Fitting a nanobody to an SLH domain protein

An arginine stands out on a patch of helices rich in methionine, with two phenylalanines on a nearby loop. This is the site on our target, an SLH domain-containing protein from Candidatus Carbobacillus altaicus, of which the sequence here may be a single domain. All the structures and binding effects below are predictions, and nothing has been measured.

The target: MSGTSPGFFRPNDQVTREQAAIMIARAMNLKLPATPDAARATLAKVFVDTNQMNVYALPAIAAVYKAGLMEGSPLDPNAKKTMYAFNPRASITRAEMAVILQKMMIQMKKLPKQ

The starting nanobody: QVQLQESGGGLVAAGGSLRLSCAASGNIIRFFDFGWYRQAPGKERELVASISTQGTTNYADSVKGRFTISRDNAKNTVYLAMASLKPEDTAVYYCAAFLGLFDPSGRLIGGFLDYWGQGTQVTVSS

Modelled complex:
């Protein structure tokens, strides 16, 4: 991160996956669960690591997952059915962001112009 | 594949006005936050103004009340209207697109997935 402005500007290696979820949900104006508790309940059906998610990030994580914009990693990639890890505190990579950007652009093309 | 191109820089007398434009490639402006940055000779690049996808604006204290950032999604263009220019505003001005992280007051505190223009020179004569 360049330290020349107050708290700005980031390298990608300083943005966590849960921070990215917040930014993406806002950029896409996604519908959020009404409460963090409702979000955690939904996410716990899929992800083993909801207790590592910051409370303020839970609604955004639930929204981006539901929208298909971010995915987790399967605990057992060879199983027919498995739980996933979201890895909320891991740094997001440029490759992951490129995939997410592509998905966002595809979904934006399907939305009515405002 | 996001490309940004600034225009509108030049030489202007102190007290004068300029309007910078940032044209974005593709149909991308509506889902990015934007910032105008500047870099004066011998100084580090600094954020001057930002505008979110929802239209929330923030300004550096040094330009507050004199500069206005705006966006025109239909034209895929972001603007910086600069008034009451001072010699201290002399710098290369850069447009940047990014996904921002904002605090509850709407201030930009981080960002990623950044794309930058090549810059446009603004020179304010005394």
């Amino acid at each position: 991160m360049s330290g020349t402005s107050p708290g700005f500007f980031r390298p990608n290696d300083q943005v966590t996956r849960e921070q990215a979820a917040i930014m993406i949900a806002r950029a896409m104006n996604l519908k959020l669960p009404a409460t963090p508790d409702a979000a955690r309940a939904t996410l716990a059906k899929v992800f083993v690591d909801t207790n590592q998610m910051n409370v303020y990030a839970l609604p955004a994580i639930a929204a981006v997952y539901k929208a298909g914009l971010m995915e987790g990693s399967p605990l057992d990639p060879n199983a027919k059915k498995t739980m996933y890890a979201f890895n909320p505190r891991a740094s997001i990579t440029r490759a992951e962001m490129a995939v997410i950007l592509q998905k966002m652009m595809i979904q934006m093309k399907k939305l009515p112009k405002q | 594949q996001v490309q940004l191109q600034e225009s509108g820089g030049g030489l202007v007398a102190a007290g004068g006005s300029l309007r910078l434009s940032c044209a974005a490639s593709g149909n991308i402006i509506r889902f990015f936050d934007f910032g105008w940055y500047r870099q004066a000779p011998g100084k580090e690049r600094e954020l001057v103004a930002s505008i979110s996808t929802q239209g929330t604006t923030n300004y550096a204290d040094s330009v507050k009340g004199r500069f206005t950032i705006s966006r025109d999604n239909a034209k895929n263009t972001v603007y910086l209207a600069m008034a009451s220019l001072k010699p201290e505003d002399t710098a290369v001005y850069y447009c940047a697109a990014f996904l921002g992280l904002f605090d509850p007051s709407g201030r930009l505190i981080g960002g990623f997935l950044d794309y930058w223009g090549q810059g446009t020179q603004v020179t304010v004569s005394s």

Numbering runs sequentially along each chain, without an antibody scheme. The arginine is target R26, and at the start it forms a salt bridge with binder D33. The binder's CDR1 loop lies against target L101, M105 and M108, while its long CDR3 spreads over F8, F9, M23, M97 and their neighbors. Each variant is compared with the parent, meaning the best design so far.

Q: What does L to F at binder position 108, in CDR3, do?

A: The variant ranks worse, and the parent stays. The leucine rests against target F8, but with phenylalanine the model cannot place the binder reliably. The rigid ring may fit poorly, though there are no dependable contacts to check that against.

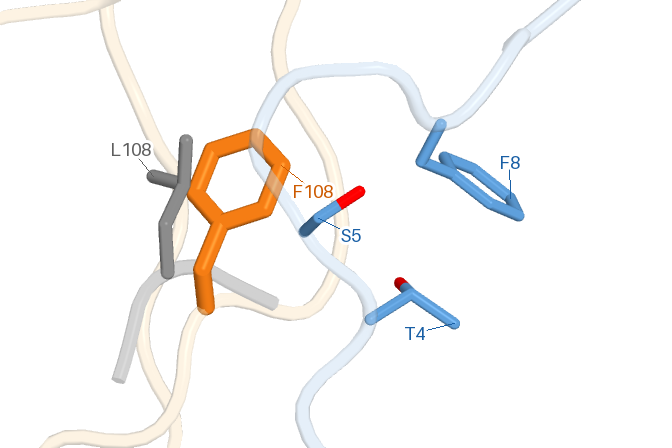
L to F at position 108 near target T4, S5 and F8, with the old side chain gray, the new one orange and target residues blue. These views use one predicted model apiece and draw its polar contacts as dashes; a bond that most other predictions lack is treated as absent in the text.

Q: How about F to W at position 112, also in CDR3?

A: The ranking is about level, so phenylalanine stays. Tryptophan keeps its contacts with target V15, A20, M23 and M97 and adds I24 and I92. This hydrophobic patch seems to have room for a larger ring without rewarding it.

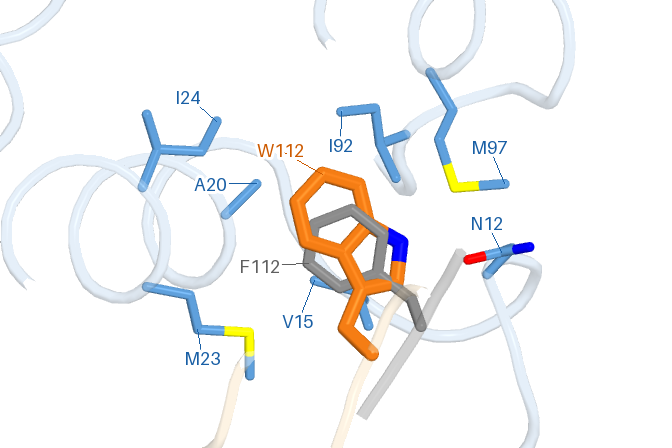
F to W at position 112 among target V15, A20, M23, I24, I92 and M97.

Q: What comes of T to Q at position 53 in CDR2, together with Y to F at position 115 in CDR3?

A: The pair is computed to be favorable and becomes the parent. Threonine hydrogen bonds to target R26, whereas the longer glutamine lies against A27 and bonds to its backbone. Y115 only grazes target L101, but F115, lacking the hydroxyl, settles against that greasy side chain. Binder L108 also picks up target F9. Either change could account for the gain.

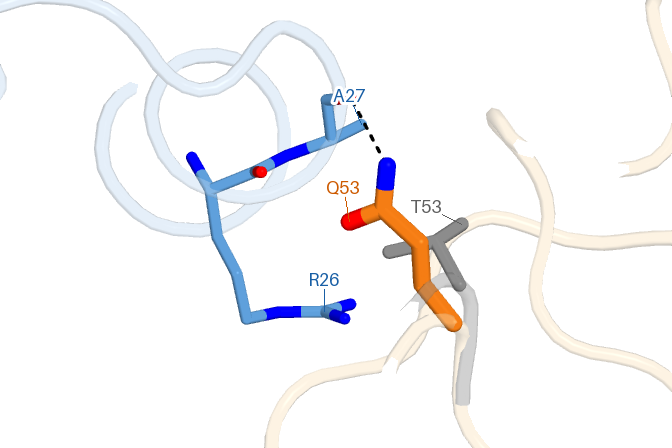
T to Q at position 53 beside target R26 and A27.

Q: And G to P at position 110 in CDR3?

A: This is a large predicted loss, and glycine stays. Both residues merely brush target F9, yet the pose shifts: binder F98 and L108 lose F9, and binder I28 loses target M105. Glycine permits backbone shapes that proline forbids, so the loop may need that freedom.

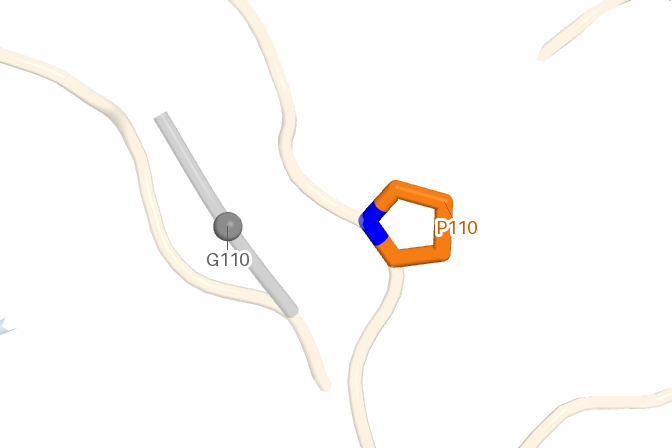
G to P at position 110, with the old binder laid onto the new pose and no target residue near enough to draw.

Q: What happens with F to Y at position 98 in CDR3?

A: It ranks lower and is dropped. Phenylalanine sits against target F9, while tyrosine finds no stable partner, and binder R30 loses target Q114. The added hydroxyl may be awkward to accommodate here.

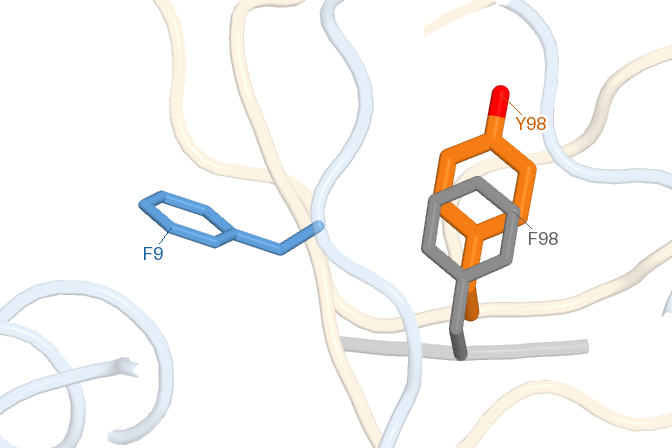
F to Y at position 98 near target F9.

Q: How does F to L at position 112 fare?

A: The variant is less likely to bind, by the model, and is set aside. Leucine still touches target V15, M23 and M97 and adds A20, although binder L108 loses target F9. Since tryptophan is tolerated, a broad aromatic face probably fills this patch better than a branched chain.

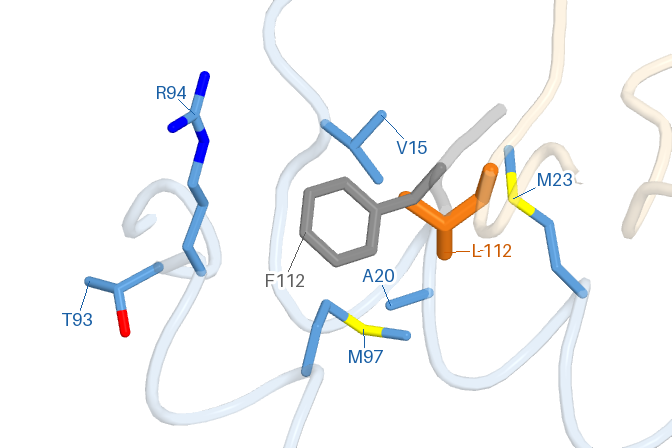
F to L at position 112 with target V15, A20, M23, R94 and M97.

Q: What about G to W at position 110?

A: It ranks far worse, leaving the parent in place. Where glycine skims target F9, tryptophan leaves the model with no trustworthy arrangement of the complex. Along with the proline result, this suggests the position needs glycine's flexibility, its small size, or both.

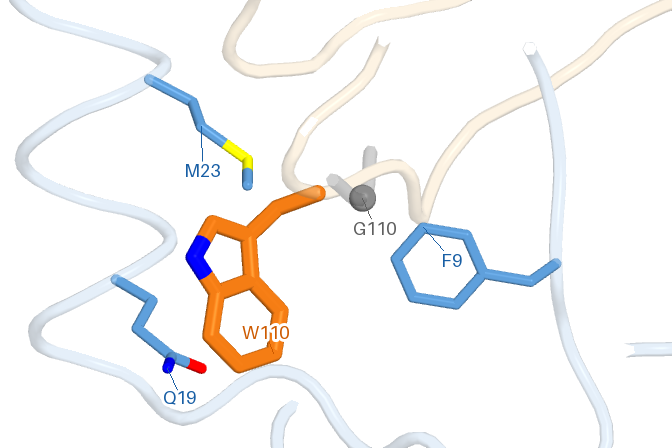
G to W at position 110 near target F9, Q19 and M23.

Q: What does F to L at position 98 bring?

A: There is little predicted difference, and the parent is kept. Leucine gives up the contact with target F9. Elsewhere, binder Q54 gains a hydrogen bond to target R26, while binder I28 and L113 lose target M105 and M97. The ring contact looks dispensable, so its loss alone is unlikely to explain the tyrosine result.

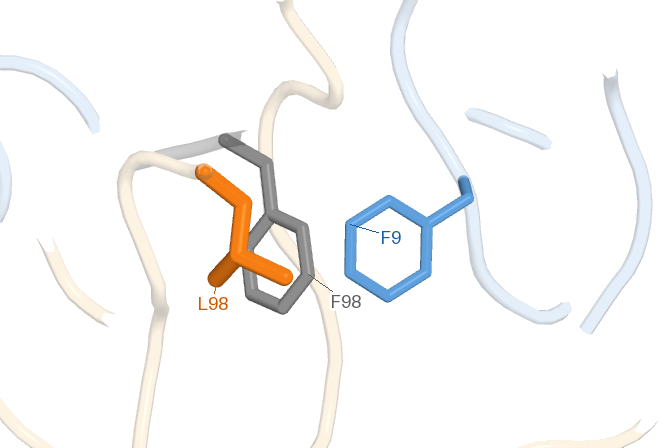
F to L at position 98 near target F9.

Q: What if F to L at position 31 in CDR1 joins L to F at position 99 in CDR3?

A: The two together rank about the same and are not adopted. Position 31 keeps target M108 and trades L111 for M104. Position 99 keeps target M23, A27 and M104 and adds M97. Binder R30 loses its hold on target P112 and Q114. Flexible methionines may adapt to either hydrophobic shape, or the effects may cancel.

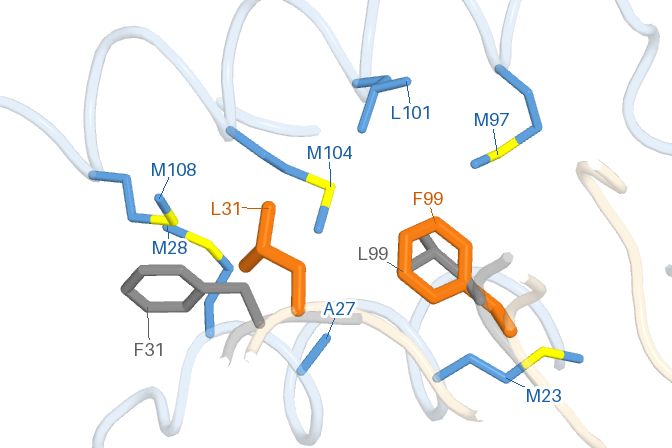
F to L at position 31 and L to F at position 99, with target M23, A27, M97, M104 and M108.

Q: How does L to V at position 113 in CDR3 turn out?

A: It ranks higher and is carried forward. Leucine contacts target M97, whereas valine meets F9 in a shifted pose. Binder Q54 gains a hydrogen bond to target R26, and binder F115 leaves target L101. The shorter, beta-branched side chain may help by reseating the loop.

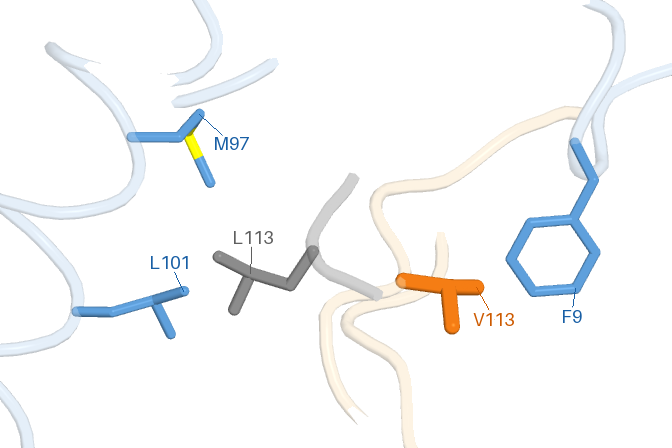
L to V at position 113 with target F9, M97 and L101.

Q: What follows from A to L at position 96 plus L to V at position 99, both in CDR3?

A: The pair is computed to be strongly unfavorable and is discarded. L96 reaches target F8, where alanine has no stable contact, but V99 retains only target M23, losing L101 and M104. As the pose moves, binder G100 gains a backbone hydrogen bond to R26, F112 trades target R94 for M23 and I24, V113 loses F9, and I28 loses M105. Valine may be too short or the new leucine too bulky, and this variant cannot separate the two.

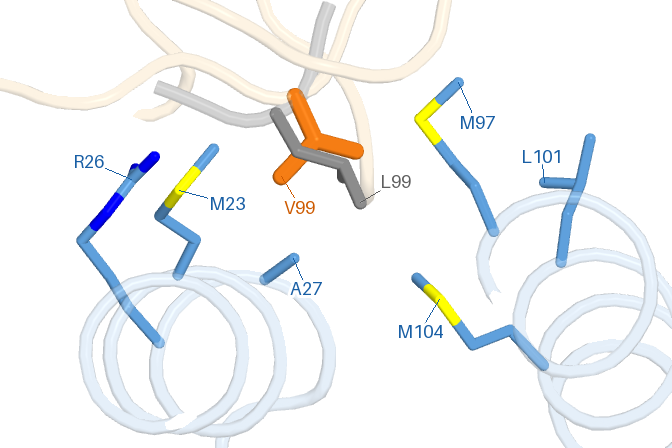
L to V at position 99 with target M23, A27, L101 and M104.

Q: What does F to Y at position 98 do now that the parent has V113?

A: Again it is a predicted loss, and phenylalanine remains. This time tyrosine touches target F9 while the parent's phenylalanine has no lasting contact. The pose shifts, and binder F112 loses target R94. Tyrosine ranks lower with or without touching F9, which points toward the hydroxyl itself.

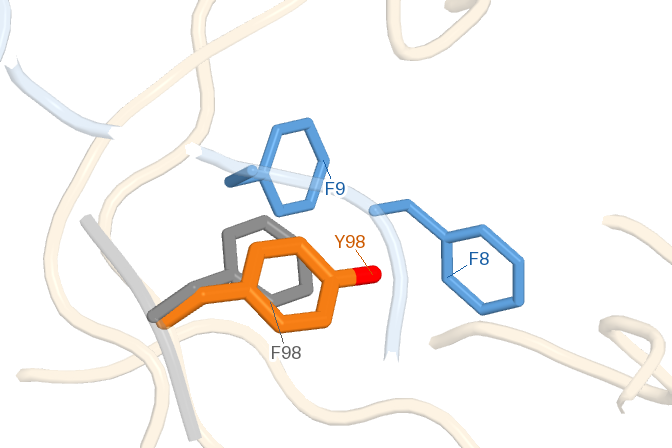
F to Y at position 98 near target F8 and F9.

Q: And F to R at position 102 in CDR3?

A: The variant is much less likely to bind, by the model, and goes no further. Phenylalanine lies against target R26, and an aromatic face suits arginine's flat, charged end. The replacement puts a second positive charge there, so repulsion is the likely cost. The pose shifts, and new contacts from binder Y37 and W116 to target P11 do not compensate.

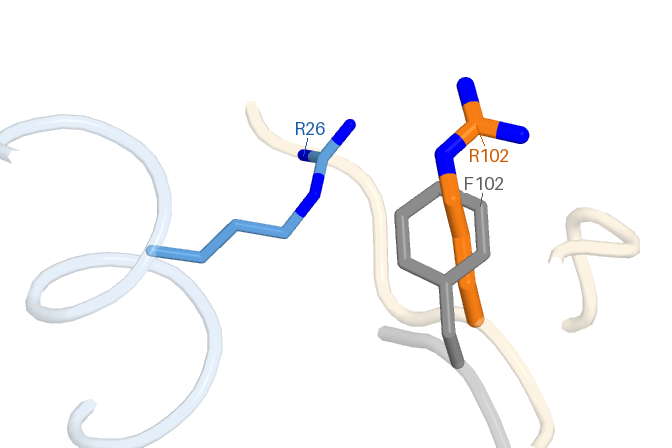
F to R at position 102 beside target R26.

Q: What is the effect of D to L at position 114 in CDR3?

A: It is a predicted gain and becomes the parent. Aspartate forms a salt bridge with target R94 and touches target L101, and leucine keeps only the latter contact. In the shifted pose, binder F115 returns to target L101 and framework L47 gains F9, while binder L99 loses M104. A nonpolar neighbor for target L101 may be worth more than the salt bridge, since shielding a charge from water is costly.

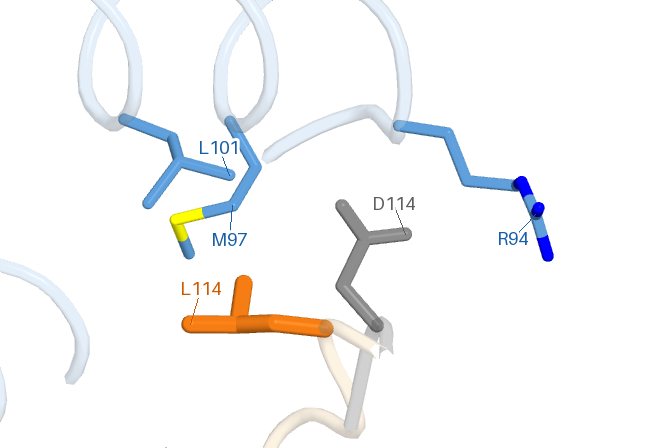
D to L at position 114 with target R94, M97 and L101.

Q: What about L to Q at binder position 101 with L to Y at position 108, both in CDR3?

A: This ranks worse, so both leucines stay. Binder L101 touches target Q19, I22 and M23, but polar glutamine keeps only M23. Y108 adds target F8 to F9, and binder L99 gains M97. Lost hydrophobic packing is a plausible cause, but phenylalanine at 108 also ranks worse, so either change could be responsible.

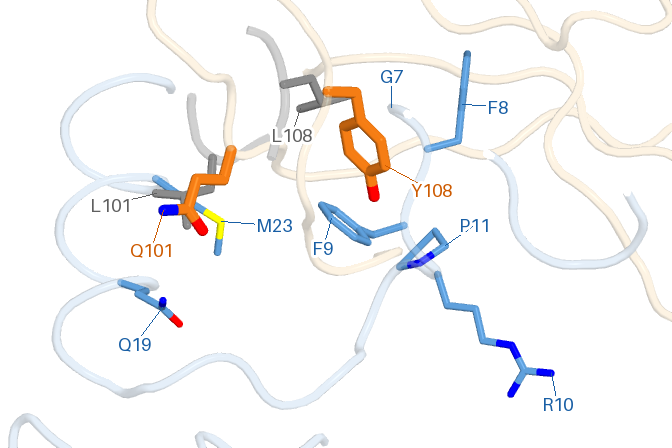
L to Q at position 101 and L to Y at position 108, with target F8, F9, Q19 and M23.

Q: How does F to M at position 31 in CDR1 compare?

A: The prediction hardly moves, and the parent stands. Methionine keeps target M108 and exchanges L111 for M28 and M104. The pose shifts, with binder Y37 and G111 gaining hydrogen bonds to the backbone of target F9 and L99 regaining M104, while R30 loses P112 and Q114 and L47 loses F8. Position 31 appears to accept several hydrophobic shapes.

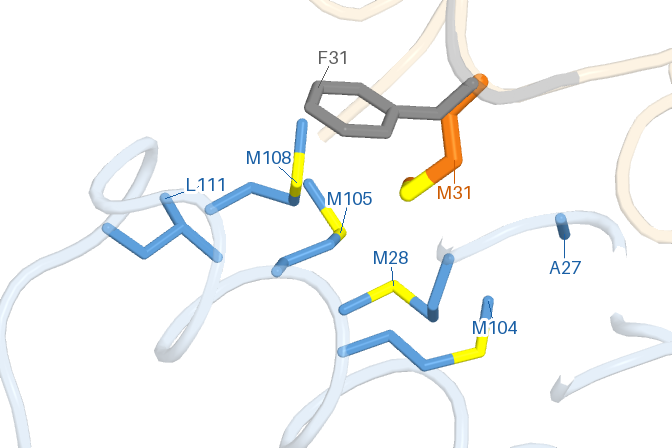
F to M at position 31 with target M28, M104, M108 and L111.

Q: What does G to R at position 100 in CDR3 do?

A: It ranks far lower and is not kept. Glycine lies lightly against target M23 and R26, whereas arginine contacts F9. Binder Q54 loses its hydrogen bond to R26 and L47 loses F9, while binder P104 meets target Y56. A long, positive side chain probably suits neither the tight space nor the nearby R26.

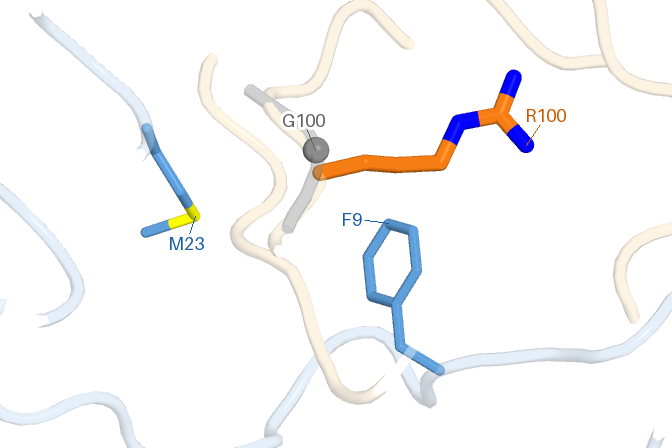
G to R at position 100 with target F9 and M23.

The best design overall carries T to Q at position 53, L to V at position 113, D to L at position 114 and Y to F at position 115. It ranks far better than the start, and its predicted interface is confident.

Its sequence: QVQLQESGGGLVAAGGSLRLSCAASGNIIRFFDFGWYRQAPGKERELVASISQQGTTNYADSVKGRFTISRDNAKNTVYLAMASLKPEDTAVYYCAAFLGLFDPSGRLIGGFVLFWGQGTQVTVSS

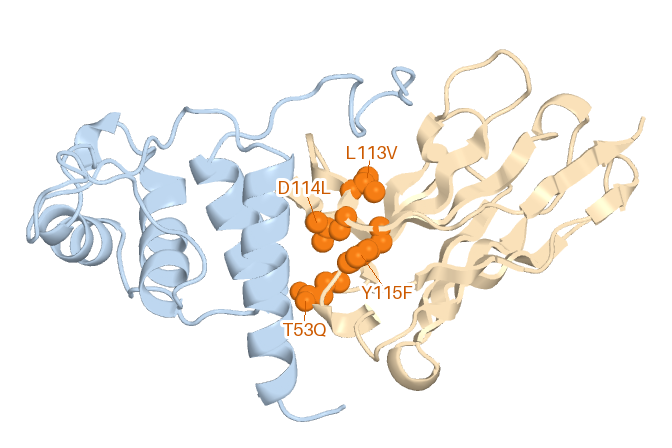
The final complex, with the target pale blue, the binder pale orange and the side chains that differ from the start as orange spheres.

The predictions favor a mostly hydrophobic binder with polar partners gathered around target R26. In the best design, binder D33 supplies the salt bridge, Q54 a hydrogen bond and F102 an aromatic face, while Q53 bonds to the backbone of neighboring A27. Along the helices, the model prefers an aromatic ring at binder 112 against target M97 and R94, and nonpolar L114 and F115 against target L101. Binder L99 and L101 cover target M23, and I28, F31 and F32 cover M105 and M108, with some freedom of shape at 31. Target F9 is met by binder L47, F98 and L108, and valine is preferred to leucine at 113.

The predictions argue against arginine at binder 100 or 102 near target R26, against replacing G110 with something rigid or bulky, and against tyrosine at 98 or a ring at 108. Extra contacts alone do not reliably bring a predicted gain, and even a salt bridge can be worth trading for a better hydrophobic fit.